A glutamate on an exposed strand of the target, a GIY-YIG nuclease family protein from the Bacteroidota/Chlorobiota group, lies between opposite charges of the starting antibody Fv.

Target sequence: MFSVYILQSESTGTYYVGQTQDVHKRLLRHNAGGSPSTRAARPWTLKYHKEFTTRSEAVKAERYIKRQKSHQFIQKVIEEGLQIVRGSRHPDAIGT

Starting Fv: VH: QVQLVQSGAELKKPGSSVKVSCKASGYTFTDYDMNWVKQAPGQGLEWIGRILPKNGYAHYNQDFKDKATLTVDKSTNTAYMELSSLRSEDTAVYYCARERNLRFADWGQGTLVTVSS VL: DIQMTQSPSTLSASVGDRVTITCKASENISSVLSWYQQKPGKAPKLLIYGASNLHTGVPSRFSGSGSGTDFTLTISSLQPDDFATYYCGQLVSRNPTFGQGTKVEVK

The antibody's heavy and light chains are HC and LC, and numbering is sequential along each chain. All structures and binding outcomes here are computational estimates, and none has been measured.

The glutamate is target Glu51, which forms a salt bridge with HC Arg50 but also sits near the like charge of HC Asp33. CDR-H3 lies against target Leu46 to His49 on the same strand and reaches the helix carrying Ile78 and Glu79. CDR-H2 covers target Met1 and Thr53, while the LC meets another helix at target His24 and Leu28. Each variant is compared with the template, the best design so far.

HC Arg50Tyr, Arg100Asp and Leu102Tyr together are predicted to bind far worse. In the template, Arg50 pairs with target Glu51, Arg100 hydrogen-bonds to the backbone of target Glu79, and Leu102 rests on target Leu46, Lys47 and His49. The variant has no reliable docked model. Losing a salt bridge and placing an acid beside an acidic helix are plausible costs, but the mutations cannot be judged separately.

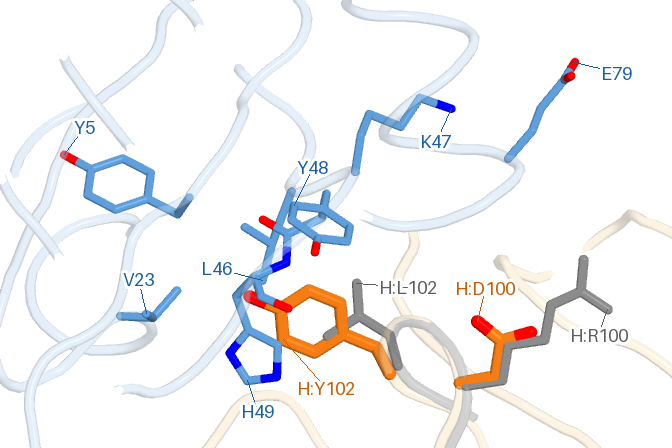
HC Leu102Tyr and Arg100Asp, laid onto the template's pose near target Leu46 to His49 and Glu79, with old side chains gray, new ones orange and target residues blue. The close-ups each come from a single predicted structure, whose polar contacts are dashed; the text goes by what most predictions agree on, which may be fewer bonds.

The combination of HC Asp31Asn, HC Lys54Glu and LC Ser30Asp is expected to reduce affinity sharply. Asp31 uses its backbone to bond with target Lys50, Lys54 grazes target Ile84, and Ser30 lies at the edge of target Leu27 and Trp44 to Leu46. These modest contacts do not explain the result, and the variant's placement is too uncertain to show new ones.

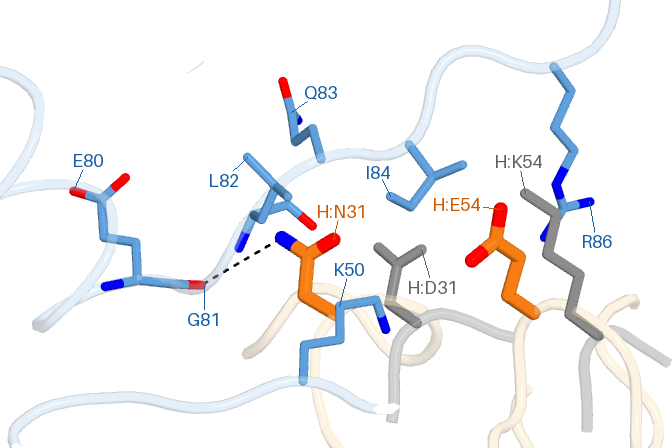
HC Asp31Asn and Lys54Glu near target Lys50, Ile84 and Arg86.

LC Ser30Tyr alone gives a much poorer predicted binder. The serine only brushes target Leu27, Trp44, Thr45 and Leu46, and no dependable pose emerges with tyrosine. A lightly touching residue does not necessarily have space around it, and the ring may simply be too large here.

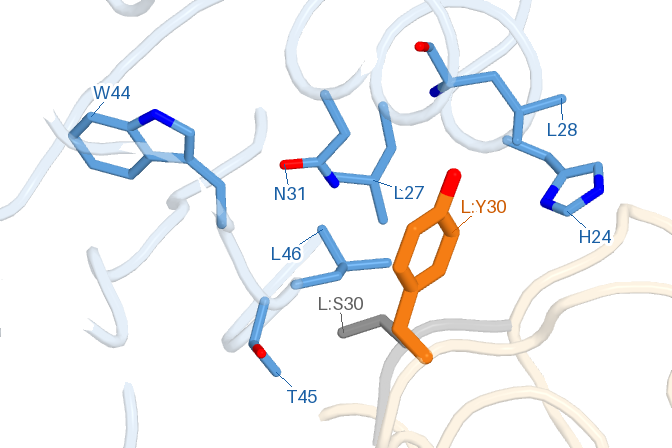
LC Ser30Tyr near target Leu27, Trp44, Thr45 and Leu46.

HC Asn101Ser is expected to enhance affinity greatly, and this variant becomes the template. Asparagine packs against target Tyr48 and hydrogen-bonds to the backbone of target Lys47 and Ile78. Serine keeps the Tyr48 contact and bonds to the backbone of target Val77, Ile78 and Gly81. Its short hydroxyl side chain probably fits the end of this helix better and lets the loop settle. Consistent with that, HC Arg100 now packs on target Glu80 and HC Leu102 on target Tyr48, while HC Asp33 gains a salt bridge to target Lys50.

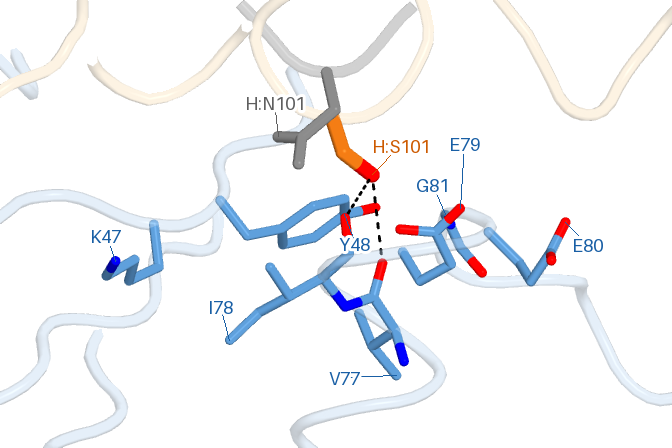
HC Asn101Ser near target Tyr48, Val77, Ile78 and Gly81.

A variant with HC Ser101Asn, HC Leu102Val and LC Arg94Gln is expected to be a far weaker binder. Asn101 bonds to the backbone of target Ile78 and Glu79 but not Val77 or Gly81, and Val102 no longer reaches target Lys47. Gln94 trades arginine's salt bridge with target Glu51 and its packing on Met1 for a backbone bond to target Gln21. HC Arg103 also loses its bonds to the helix. Undoing the serine is a likely contributor, though the lost charge may matter too.

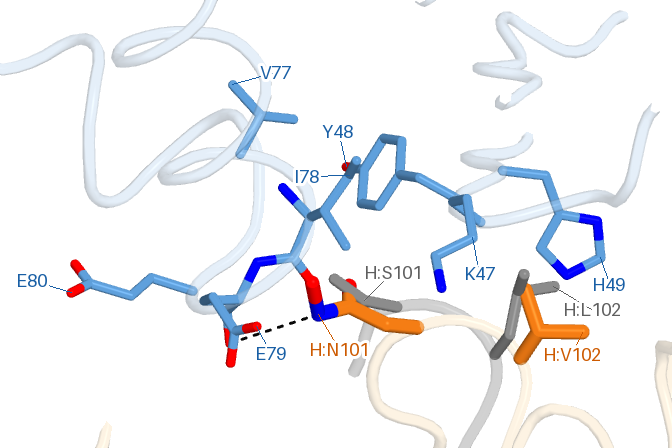
HC Ser101Asn and Leu102Val near target Lys47 to His49 and Val77 to Glu80.

HC Leu52Phe is predicted to be very harmful. Leucine sits against target Met1 and Phe52, whereas the phenylalanine variant cannot be placed with confidence. Both side chains are hydrophobic, so size or shape may be the difficulty in this template.

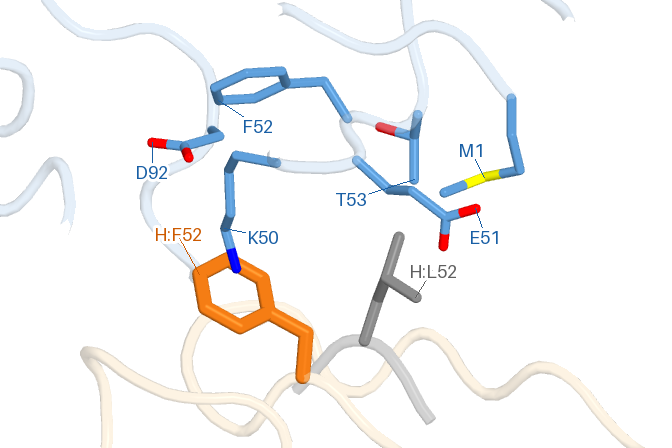
HC Leu52Phe near target Met1, Glu51, Phe52 and Thr53.

LC Asn28Thr, Ser31Asp and Val92Ile together are predicted to bind much worse. Asn28 makes a backbone hydrogen bond to target His24 and packs on Leu28, Ser31 skims target Thr45, and Val92 leans on target His24. Without a trustworthy model of the variant, the loss cannot be traced to any one mutation.

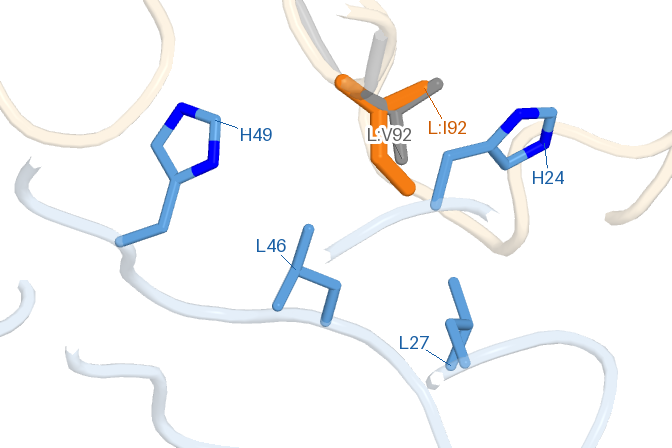
LC Val92Ile, laid onto the template's pose near target His24, Leu27 and Leu46.

Combining HC Leu52Trp with LC Glu27Gln and Arg94Tyr is expected to reduce affinity severely. The mutations replace leucine's packing on target Met1 and Phe52, Glu27's contact with target His24, and Arg94's contact with target Met1 and salt bridge to Glu51. No convincing pose results. Extra bulk at HC position 52 and one less positive charge by target Glu51 are both reasonable suspects.

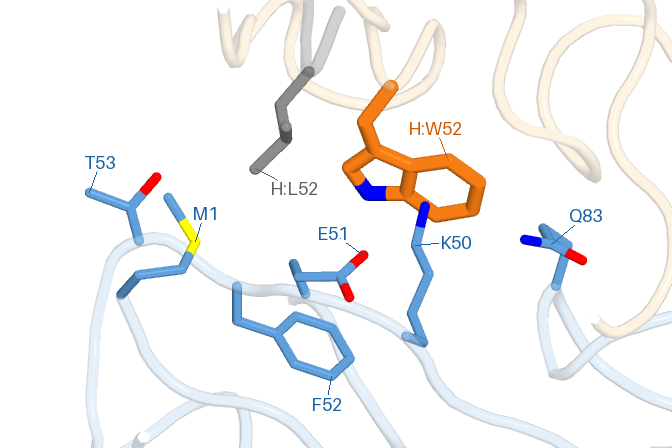
HC Leu52Trp near target Met1, Glu51, Phe52 and Thr53.

HC Asp31Leu, HC Tyr32Phe and LC Ser31Pro make a far poorer predicted binder. In this template Asp31 forms a salt bridge with target Arg86, and Tyr32 hydrogen-bonds to target Gln83 and the backbone of Glu80. Leucine and phenylalanine lack the polar groups for those bonds, and proline may constrain CDR-L1 where serine just touches target Thr45. These remain inferences, since the variant's pose is unresolved.

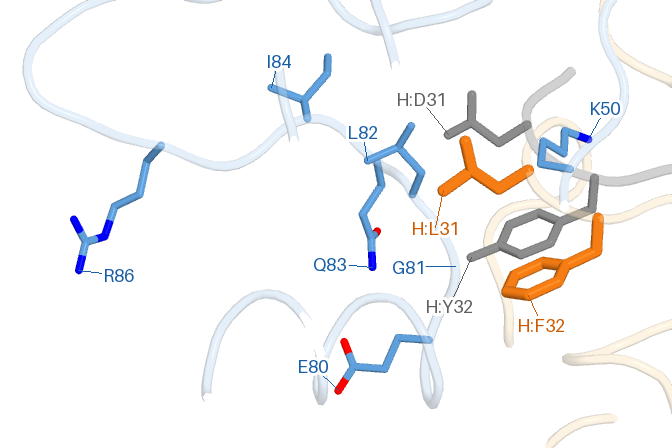
HC Asp31Leu and Tyr32Phe near target Glu80, Gln83 and Arg86.

HC Lys54Arg is predicted to be harmless but no real help, so the template stays. Lysine forms a salt bridge with target Glu57, while arginine instead lies against target Ile84. The charge is preserved, and the exchanged contacts appear to be of similar value.

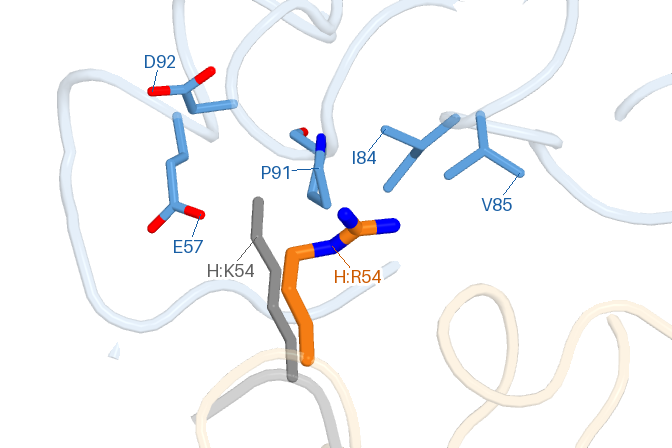
HC Lys54Arg near target Glu57 and Ile84.

HC Tyr57Val with Ser101Asn is expected to be a much weaker binder. Valine keeps tyrosine's contact with target Thr53 but falls short of Met1. Asn101 returns to bonding with the backbone of target Lys47 and Ile78, and the contacts that HC Asp33, Arg100 and Leu102 gained alongside serine disappear. This reversal supports serine at position 101, although the missing tyrosine ring may add to the cost.

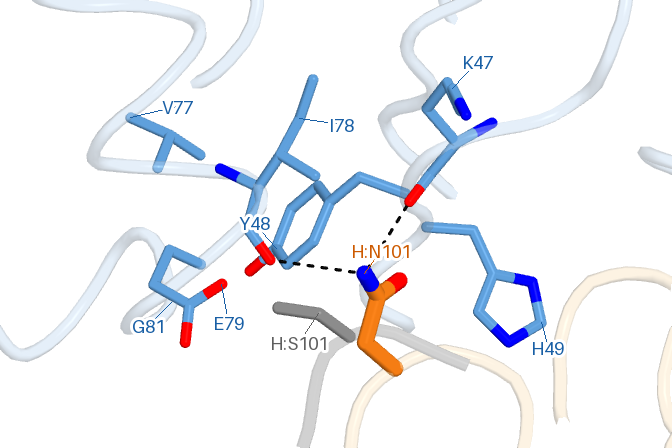
HC Ser101Asn near target Lys47, Tyr48, Val77, Ile78 and Gly81.

HC Lys54Arg, HC Arg100Phe and LC Val92Ile together are predicted to bind better, and all three enter the template. Arg54 again exchanges target Glu57 for Ile84. Phe100 packs on target Gly81 as well as Glu80, and Ile92 keeps valine's contact with target His24. HC Ser101 gains a bond to the backbone of target His49, while HC Tyr32 loses its hydrogen bonds and HC Asp33 its salt bridge. Since Lys54Arg alone changes little, the gain probably involves the other mutations. A flat ring suits the exposed backbone of a glycine, but Phe100 is not tested alone.

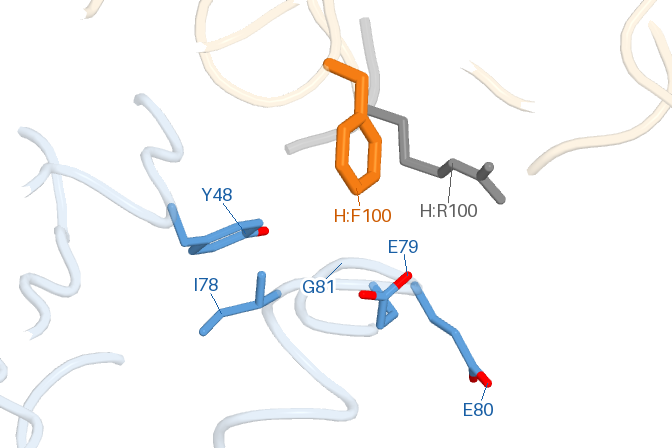
HC Arg100Phe near target Tyr48, Glu80 and Gly81.

HC Leu52Phe, made on this updated template, is expected to reduce affinity greatly. Leucine here packs on target Met1 and Thr53, and the phenylalanine variant again lacks a credible pose. The mutations adopted so far do not appear to accommodate the ring.

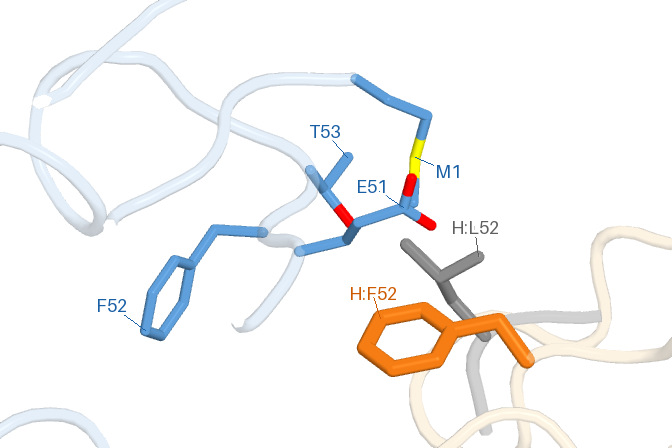
HC Leu52Phe near target Met1, Glu51 and Thr53.

HC Leu52Phe paired with HC Glu99Lys is predicted to be helpful, and both join the template. HC Phe52 covers target Glu51 in addition to Met1 and Thr53. Glu99 has no steady target contact, but Lys99 forms a salt bridge with target Glu51. HC Phe100 also reaches target Tyr48, and HC Leu102 gains packing on target Leu46. Only Glu99Lys separates this variant from the previous one, so the lysine accounts for the turnaround, probably by anchoring a pose in which the ring fits. Whether the ring itself helps is unknown, because lysine is not tried without it.

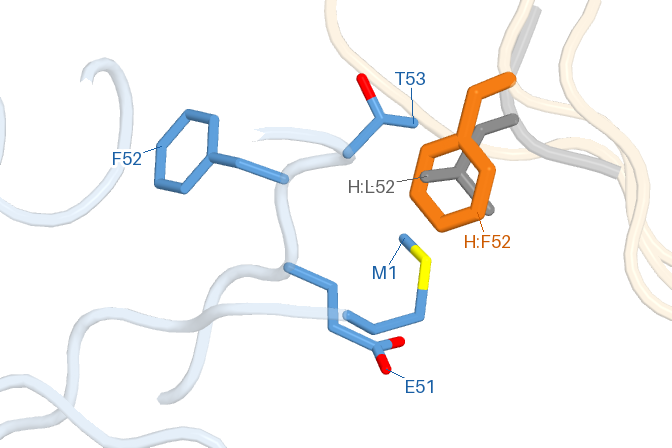
HC Leu52Phe near target Met1, Glu51, Phe52 and Thr53.

HC Leu102Ala is expected to leave affinity about the same and is not adopted. Leucine packs on target Leu46 and His49, whereas alanine only grazes His49. Meanwhile HC Ser101 makes a backbone bond to target His49 and LC Ile92 reaches target Val23. Either these compensate or the leucine contributes less than its contacts suggest.

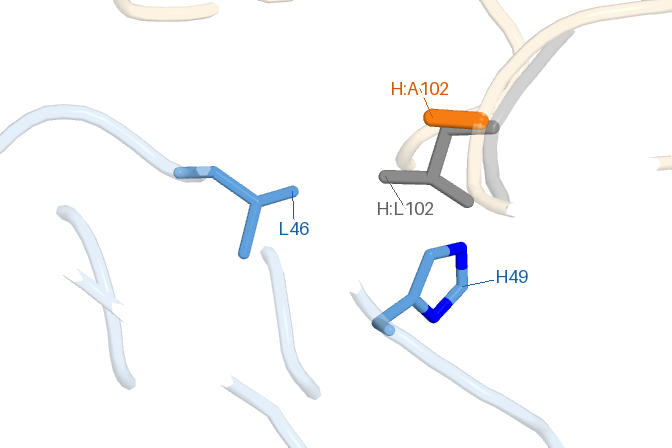
HC Leu102Ala near target Leu46 and His49.

HC Leu102Ile with LC Ile92Leu is predicted to bind about equally well, leaving the template unchanged. Ile102 keeps target Leu46 but loses His49, while Leu92 extends from target His24 to Val23 and Leu27. HC Phe100 loses its contact with target Tyr48. The gains and losses in packing may roughly cancel.

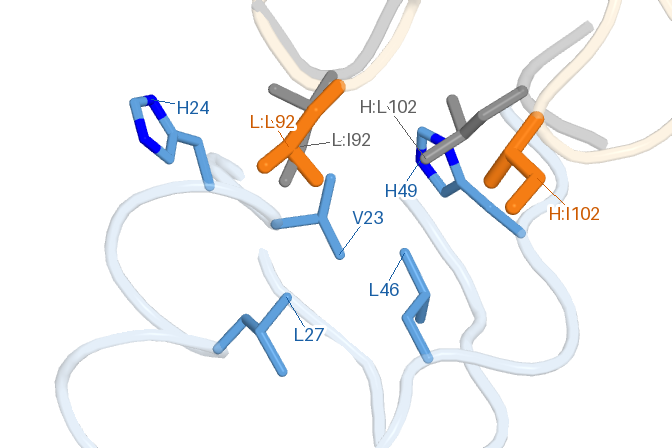
LC Ile92Leu and HC Leu102Ile near target Val23, His24, Leu27, Leu46 and His49.

The best design overall carries HC Leu52Phe, Lys54Arg, Glu99Lys, Arg100Phe and Asn101Ser, plus LC Val92Ile. It has a confidently modelled interface and is predicted to bind far better than the starting Fv.

Final Fv: VH: QVQLVQSGAELKKPGSSVKVSCKASGYTFTDYDMNWVKQAPGQGLEWIGRIFPRNGYAHYNQDFKDKATLTVDKSTNTAYMELSSLRSEDTAVYYCARKFSLRFADWGQGTLVTVSS VL: DIQMTQSPSTLSASVGDRVTITCKASENISSVLSWYQQKPGKAPKLLIYGASNLHTGVPSRFSGSGSGTDFTLTISSLQPDDFATYYCGQLISRNPTFGQGTKVEVK

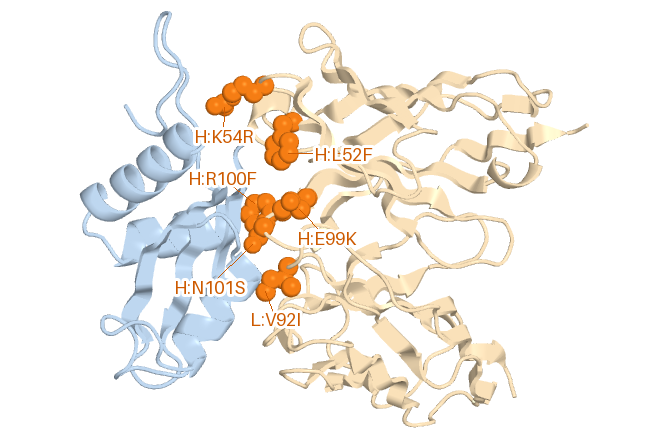
The whole final complex, with the target pale blue, the binder pale orange and side chains that differ from the start as orange spheres.

For this target, the predictions favor a small hydroxyl side chain at HC 101, against target Tyr48 and within reach of nearby backbone groups. They also favor positive charge around target Glu51, supplied by HC Arg50 and Lys99. Aromatic residues flank these contacts, with HC Phe100 on target Tyr48, Glu80 and Gly81, and HC Phe52 and Tyr57 on target Met1 and Thr53, though their individual contributions are uncertain.

At the edges, the best model keeps an acid at HC 31 for target Arg86, a basic residue at HC 54 near target Glu57, and an aliphatic side chain at LC 92 on target His24. HC 102 tolerates alanine and, alongside LC Leu92, isoleucine. The predictions argue against asparagine at HC 101, tyrosine at LC 30, and a ring at HC 52 without the accompanying Lys99. Removing arginines that pair with target Glu51 also looks risky, although that evidence comes only from combined mutations.